The target is a DUF3791 domain-containing protein from the FCB group, possibly just one domain of it.

Target sequence: MLDFLLWNKIARIIAQLADTLHISTDRALQIFYDSDVCRMLHDKDLGLHLMSDTYIVNDLIAELRNKQ

Starting nanobody, numbered sequentially along the chain: QVKLEESGGGLVQAGGSLRLSCAASGSTSSIHILGWFRQAPGKEREFVADILARGSSTYYADSVKGRFTIYRDNYKNTVYLQMNSLKPEDTAVYYCNASDIETRTAYWGQGTQVTVSS

Modelled complex:
């Protein structure tokens, strides 16, 4: 159940990230899977998976802005 | 307040090469992703390639992998698209694109025509 819900959430996050930044879905997918946010999203003890899709998209953008 | 100016389009025979250039000017400090899209007559605009403005991470559409190379010159604020082994199917208007992650805004160039004859 959690894996199914998380999988659907990840799909929505990638789509929303692509739309928000006006980039390709493929680039958004790479940004997500290369991120610390992706790693933390899979750690049930951190509770990030309980946050809204927009919250997580904003975390991804903040991470992208601050890397390098 | 970002202006993108493309150049390098033209007419070329199948199997030939072209290099497109896109010069970015203005308030570019928060531009994070630069790239190219193209639009053929009667089709929707499609992704071609992009590059992160910080670092060297690149990504390509499957239809152009191995034939096209995107790269940038950080000194000149310019991104390039080297297009090799061109096919008639590559005929399109090519648009430079920049994503500003602070304002969540895209900037687009006016486009440059690439025509590949058989």
């Amino acid at each position: 159940m959690l894996d199914f819900l998380l999988w659907n959430k990840i799909a929505r996050i990638i789509a929303q990230l692509a739309d928000t930044l006006h980039i390709s879905t493929d680039r958004a997918l790479q940004i997500f899977y290369d991120s610390d946010v992706c790693r933390m999203l899979h750690d049930k003890d951190l509770g990030l998976h309980l946050m809204s899709d927009t919250y997580i998209v904003n975390d991804l953008i903040a991470e992208l802005r601050n890397k390098q | 307040q970002v202006k993108l100016e493309e150049s390098g389009g033209g007419l070329v025979q199948a199997g030939g090469s072209l290099r497109l250039s896109c010069a970015a000017s203005g308030s570019t400090s928060s531009i994070h992703i630069l790239g190219w899209f193209r639009q053929a007559p009667g089709k929707e605009r499609e992704f071609v390639a992009d590059i992160l403005a910080r670092g060297s991470s690149t990504y390509y559409a499957d239809s152009v992998k191995g034939r096209f190379t995107i790269y940038r010159d950080n000194y000149k604020n310019t991104v390039y698209l080297q297009m090799n082994s061109l096919k008639p199917e590559d005929t399109a208007v090519y648009y430079c694109n920049a994503s500003d992650i602070e304002t969540r805004t895209a900037y687009w160039g006016q486009g440059t025509q690439v025509t590949v004859s058989s």

Every structure and binding outcome here is a prediction, with nothing measured in the laboratory.

## Position 57

The first mutation is Ser57 to Arg, in the binder's CDR2. The serine hydrogen-bonds to the target's Arg27 through both backbone and side chain. The mutant ranks worse than the starting design, which remains the running best. No reliable binding mode emerges, probably because a long, positive side chain is a poor neighbor for another arginine.

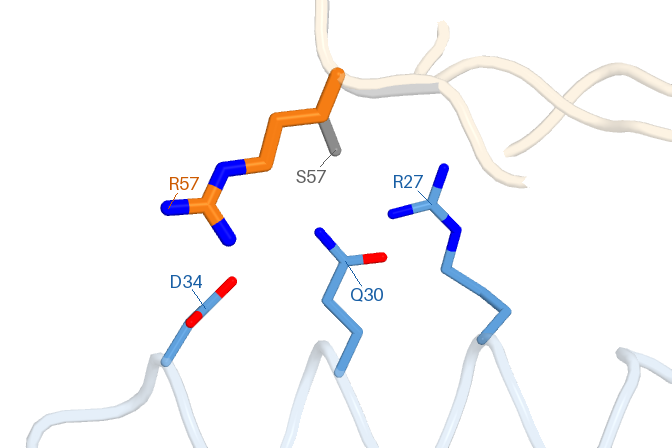
Ser57 to Arg, overlaid on the earlier pose near target Arg27, Gln30 and Asp34, with the old side chain gray, the new one orange and the target's residues blue. Throughout, dashed lines are the polar contacts of just the one model drawn; only those that persist from model to model count as bonds in the text.

## Position 99

In CDR3, Ser99 donates a hydrogen bond to the backbone of target Leu21. Changing Ser99 to Tyr is predicted to weaken binding, so the serine stays. The mutant cannot be placed confidently on the target. Tyrosine also has a hydroxyl, but carries it beyond a bulky ring, likely too far out to make the same bond.

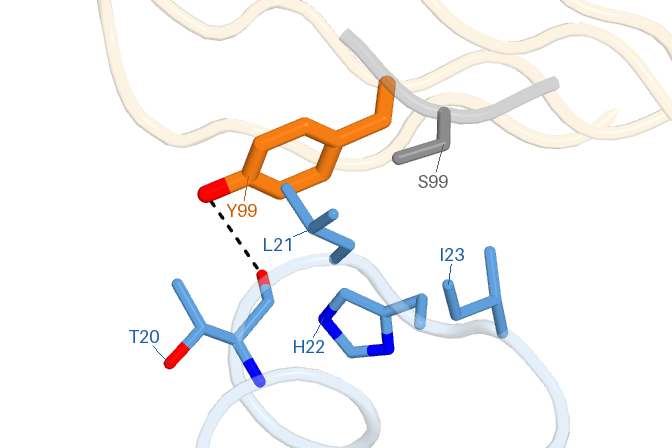
Ser99 to Tyr, with target Thr20, Leu21, His22 and Ile23.

## Position 58

Next comes Thr58 to Trp, at a CDR2 position that only grazes target Arg27 and Gln30. This mutant ranks about level with the running best and is not kept. The tryptophan merely brushes Arg27, although the binder's neighboring Tyr59 now reaches Gln30. The extra bulk seems to find little to rest against.

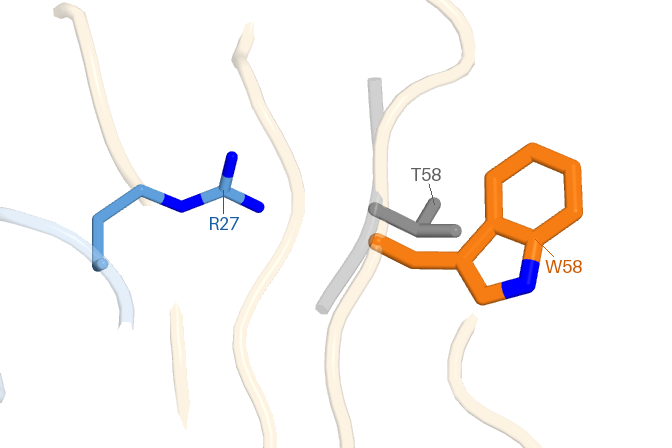
Thr58 to Trp, beside target Arg27.

## Position 101

The mutation Ile101 to Gln replaces a CDR3 residue lying against target Leu21, Leu64 and Arg65. It is expected to reduce affinity and is dropped. The modelled complex becomes uncertain. Two leucines and the carbon stem of an arginine offer a greasy surface, which plausibly suits isoleucine better than a polar amide.

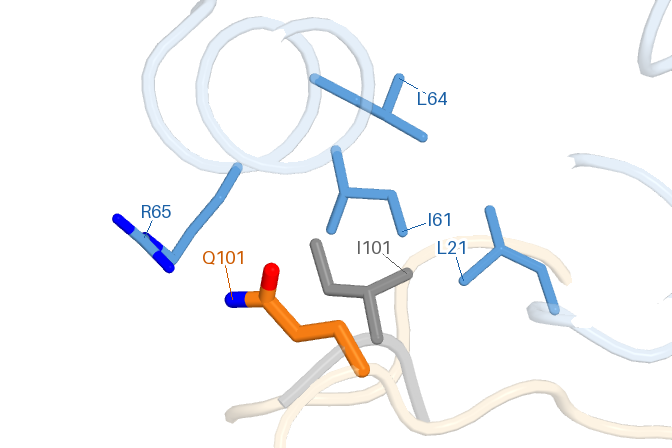
Ile101 to Gln, overlaid on the earlier pose among target Leu21, Ile61, Leu64 and Arg65.

## Positions 57 and 104

This mutant combines Ser57 to Gly with Arg104 to Lys. Ser57 bonds to target Arg27, while Arg104 in CDR3 rests on target Thr20 and hydrogen-bonds to Asn58 and, through its own backbone, to His22. The pair ranks worse, and neither mutation is kept. There is no dependable structure to inspect. Glycine lacks the serine's hydroxyl and lysine has fewer hydrogen-bond donors than arginine, so either could be responsible.

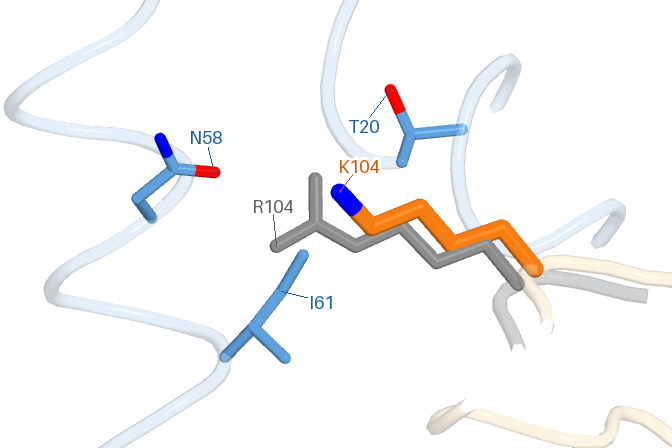
Arg104 to Lys, with target Thr20, Asn58 and Ile61.

## Position 106

Ala106, in CDR3, sits against target His22. With Ala106 to Leu, the nanobody is predicted to bind worse, and the starting design still leads. The mutant finds no convincing position on the target, perhaps because the space beside His22 fits a methyl group but little more.

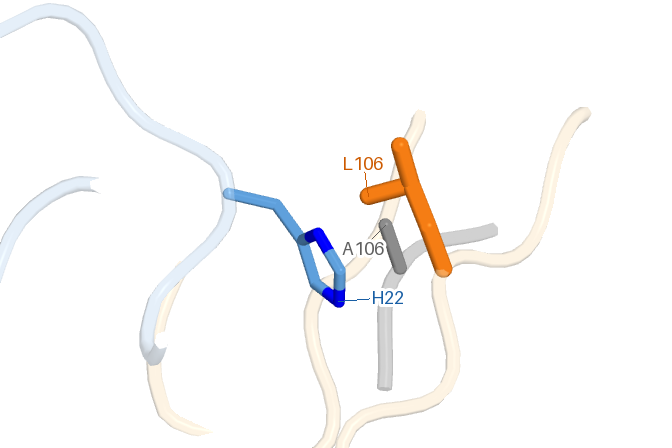
Ala106 to Leu, next to target His22.

## Position 59

Tyr59 to Leu alters a CDR2 residue that leans on target Asp26. The mutant ranks better and becomes the running best. Leu59 keeps the Asp26 contact and also meets Arg27. A compact, branched side chain may nestle against the carbon portions of these charged residues more easily than a rigid ring.

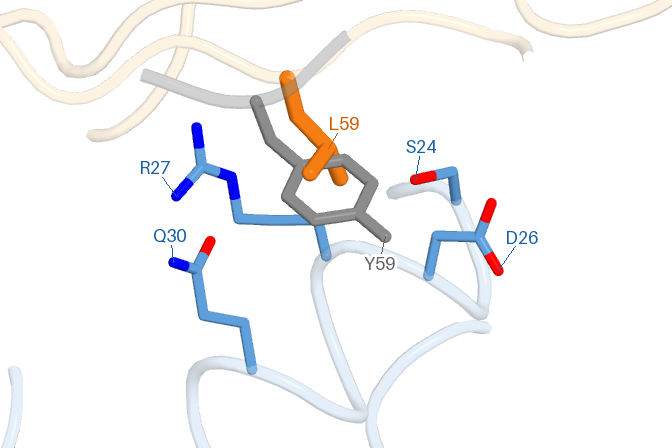
Tyr59 to Leu, with target Ser24, Asp26, Arg27 and Gln30.

## Positions 32 and 104

On the Leu59 background, His32 to Lys is paired with Arg104 to Leu. His32, in CDR1, touches target Leu64, and Arg104 engages target Thr20, His22 and Asn58. Together the mutations are expected to enhance affinity, and both are carried forward.

Lys32 still touches Leu64. Leu104 gives up the Asn58 bond, keeps the Thr20 contact and the backbone bond to His22, and adds packing against target Ile61. The backbones of the binder's Ile101 and Glu102 also gain hydrogen bonds to target Arg65. Closer nonpolar packing may help seat CDR3, but neither mutation is tested alone, so the credit belongs to the pair.

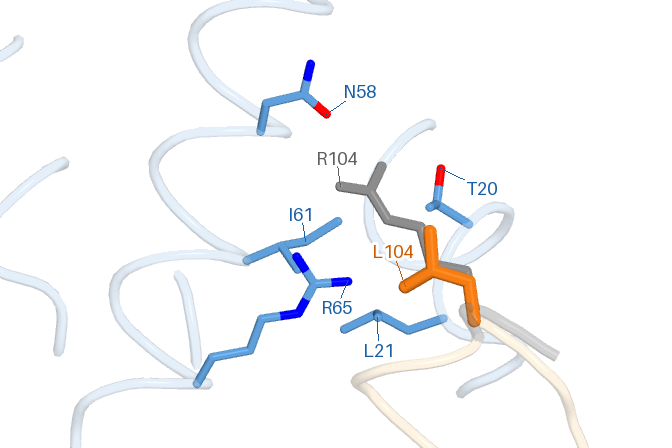
Arg104 to Leu, with target Thr20, Leu21, Asn58, Ile61 and Arg65.

## Position 50

Asp50, in CDR2, lies against target Arg27 and forms a salt bridge with it. The mutation Asp50 to Glu ranks far worse and is discarded. No trustworthy complex is predicted, even though the charge is unchanged. The likely issue is reach: an extra methylene may make the salt bridge hard to form without disturbing the surrounding contacts.

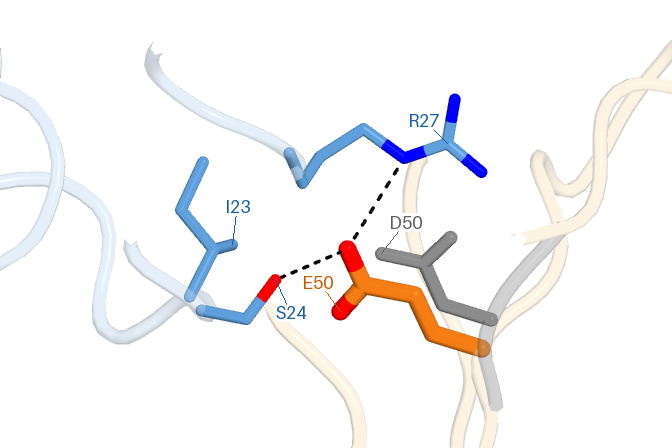
Asp50 to Glu, with target Ile23, Ser24 and Arg27.

## Position 32

Lys32 to Met revisits the binder residue resting on target Leu64. The mutant is predicted to bind better and takes over as the running best. Met32 keeps that contact, and target Gln68 gains a hydrogen bond from the backbone of binder Ile31 and packing from Ile101. Meanwhile, Leu104 loses touch with target Thr20. Methionine is long and flexible like lysine but uncharged, which probably makes it a better partner for leucine.

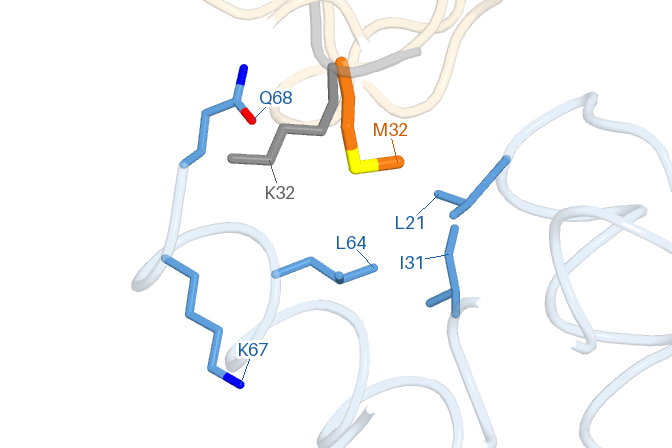
Lys32 to Met, with target Leu21, Ile31, Leu64, Lys67 and Gln68.

## Position 28

Thr28 to Ile changes a CDR1 residue with no lasting contact to the target. Predicted binding is essentially unchanged, so threonine stays. The isoleucine is also out of reach, and its added hydrophobicity presumably has nothing to act on.

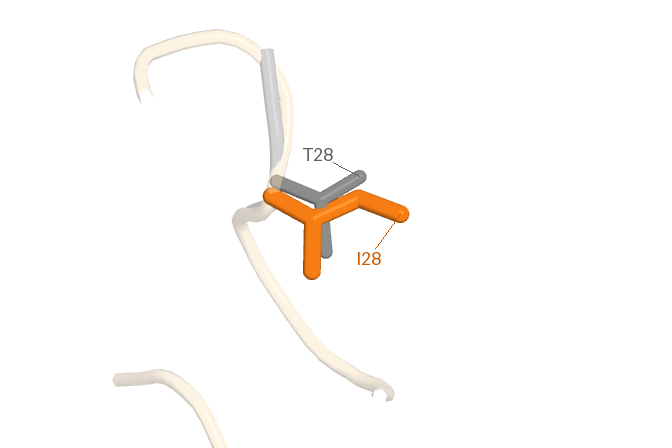
Thr28 to Ile, with no target residue near enough to show.

## Positions 32 and 51

Here Met32 to Gln accompanies Ile51 to Gln. Met32 packs against target Leu64, while Ile51 in CDR2 only skims Arg27. The mutant ranks far worse, and both mutations are dropped.

Gln32 leaves Leu64 and just grazes Gln68, while Gln51 remains marginal. Leu104 regains target Thr20, but the binder loses its Ile31 bond to Gln68, its Ile33 packing on Arg27 and its Ser57 bond to Gln30. Losing the nonpolar contact at 32 may matter, as may a polar residue at 51, which usually faces a nanobody's core. Their effects cannot be separated here.

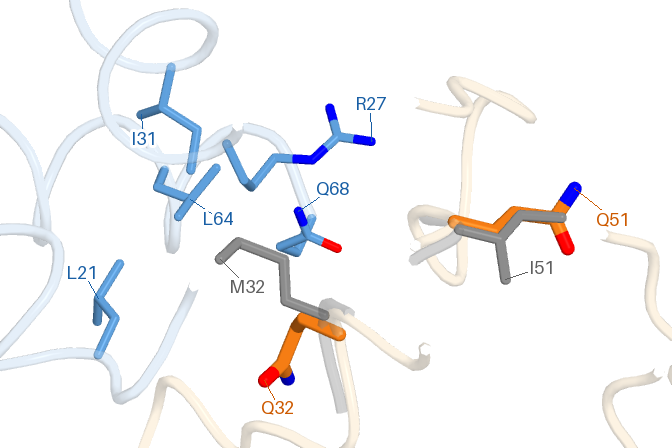
Met32 to Gln and Ile51 to Gln, with target Leu21, Arg27, Ile31, Leu64 and Gln68.

## Position 50 again

Asp50 to Tyr puts an aromatic ring in place of the acid paired with target Arg27. This is expected to reduce affinity sharply, and aspartate is retained. The prediction settles on no clear arrangement. Tyrosine can stack on arginine, but it forfeits the salt bridge and adds bulk where even glutamate seems too long.

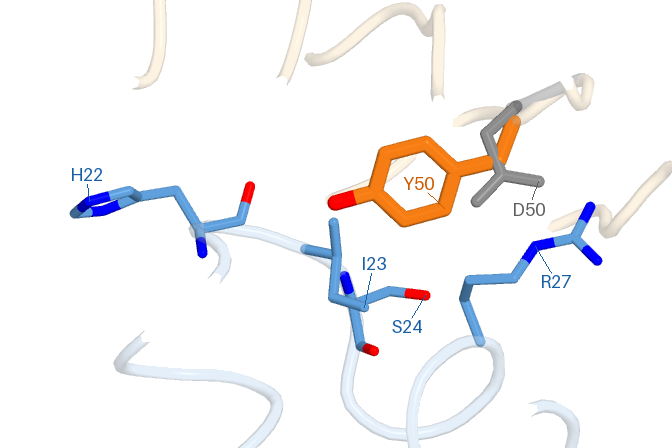
Asp50 to Tyr, overlaid on the earlier pose near target His22, Ile23, Ser24 and Arg27.

## Position 33

In the running best, Ile33 of CDR1 touches target Ile23 and Arg27. The Ile33 to Asp mutant ranks about the same and is not adopted. Asp33 still contacts Ile23 and forms a salt bridge with Arg27, and the binder's Met32 now reaches Ile23 too. The new charge pair may simply offset the cost of stripping water from an acid beside a nonpolar residue.

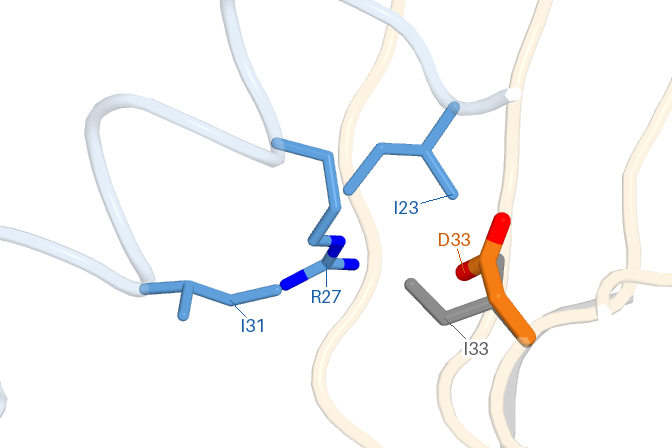
Ile33 to Asp, with target Ile23, Arg27 and Ile31.

## Positions 50 and 106

Asp50 to Glu is now tried with Ala106 to Asn, changing both the salt-bridge partner of target Arg27 and the residue resting on His22. The mutant is predicted to bind far worse, leaving the running best unchanged.

Glu50 does bridge to Arg27, and Asn106 hydrogen-bonds to the His22 backbone, but the nanobody shifts. Its Ile33 loses target Ile23, Phe47 loses Ser24, and Ser99 loses its bond to Leu21. Keeping a salt bridge evidently need not preserve the fit around it. Glu50 fared badly alone and could explain the result, leaving the effect of Asn106 unknown.

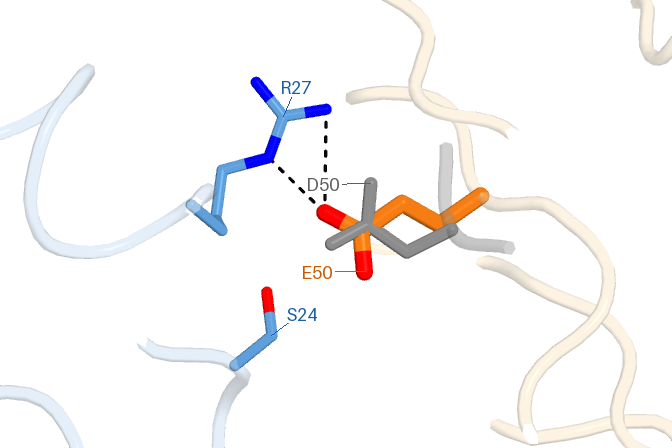
Asp50 to Glu, with target Ser24 and Arg27.

## Position 29

Ser29 to Gly trims a CDR1 residue that hardly reaches target Gln68. Predicted affinity holds roughly steady, and the serine remains. Glycine is just as peripheral, suggesting that the hydroxyl contributes little.

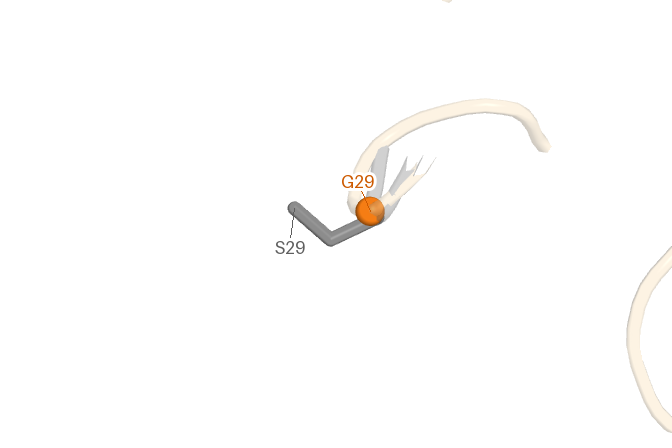
Ser29 to Gly, with no target residue close enough to draw.

## Position 105

Thr105, in CDR3, makes only glancing contact with target His22. Thr105 to Leu ranks on a par with the running best and is set aside. The leucine engages His22 no more closely, probably because it points away from the interface. Binder Ile101 loses its contact with target Leu21, with no clear effect on the ranking.

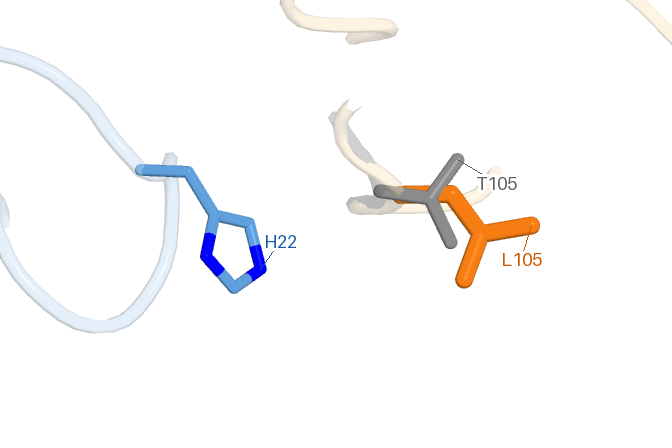
Thr105 to Leu, near target His22.

## Positions 31 and 104

This mutant joins Ile31 to Arg with Leu104 to His. The binder's Ile31 bonds through its backbone to target Gln68, while Leu104 packs against Ile61 and makes a backbone bond to His22. The combination ranks worse and is not kept.

Arg31 bonds to the backbone of target Arg65 instead. His104 keeps the His22 bond, exchanges Ile61 for Thr20 and Leu21, and hydrogen-bonds to Arg65. However, binder Met32 comes off Leu64, and Ile33 comes off Ile23 and Arg27. The new polar contacts apparently fail to repay the lost CDR1 packing, though neither mutation can be singled out.

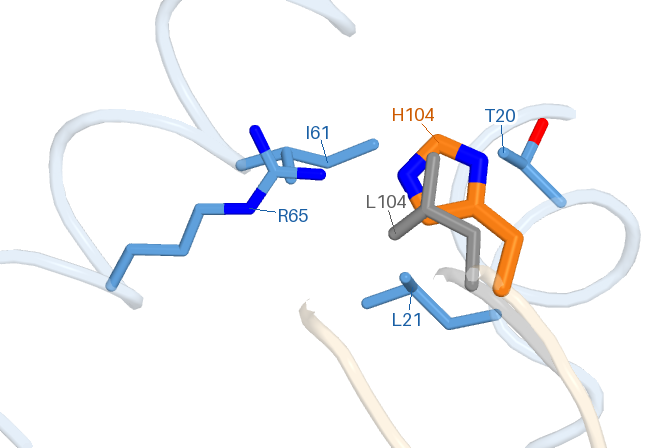
Leu104 to His, with target Thr20, Leu21, Ile61 and Arg65.

## The resulting design

The best design overall carries His32 to Met, Tyr59 to Leu and Arg104 to Leu. It ranks far better than the starting nanobody, and its interface is predicted with confidence.

Final sequence: QVKLEESGGGLVQAGGSLRLSCAASGSTSSIMILGWFRQAPGKEREFVADILARGSSTLYADSVKGRFTIYRDNYKNTVYLQMNSLKPEDTAVYYCNASDIETLTAYWGQGTQVTVSS

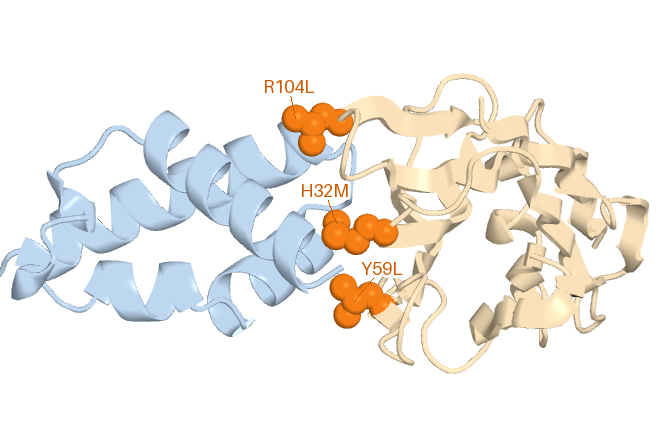
The final complex, with the target pale blue, the binder pale orange and the side chains that differ from the start as orange spheres.

## What this target wants from a binder

Around target Arg27, the predictions favor compact side chains: a short acid at binder position 50, a small hydrogen-bonding serine at 57 and leucine at 59. Position 33 accepts either isoleucine or aspartate. Binder Leu52 and Phe47 also pack here, on Arg27 and Ser24 respectively, but are never varied.

Against target Leu21, Ile61, Leu64 and the stem of Arg65, the predictions favor nonpolar residues: Met32, Ile101 and Leu104, the last supported only by paired mutations. The binder's Glu102, also untested, supplies a salt bridge to Arg65. Beside target Leu21 and His22, small residues are preferred, with Ser99 bonding to the backbone and Ala106 fitting against the histidine.

The predictions argue against lengthening Asp50, putting arginine at 57, adding bulk at 99 or 106, and making 101 polar. Changes tried at the peripheral positions 28, 29, 58 and 105 make little difference, and new polar bonds appear to be a poor trade when they displace existing packing.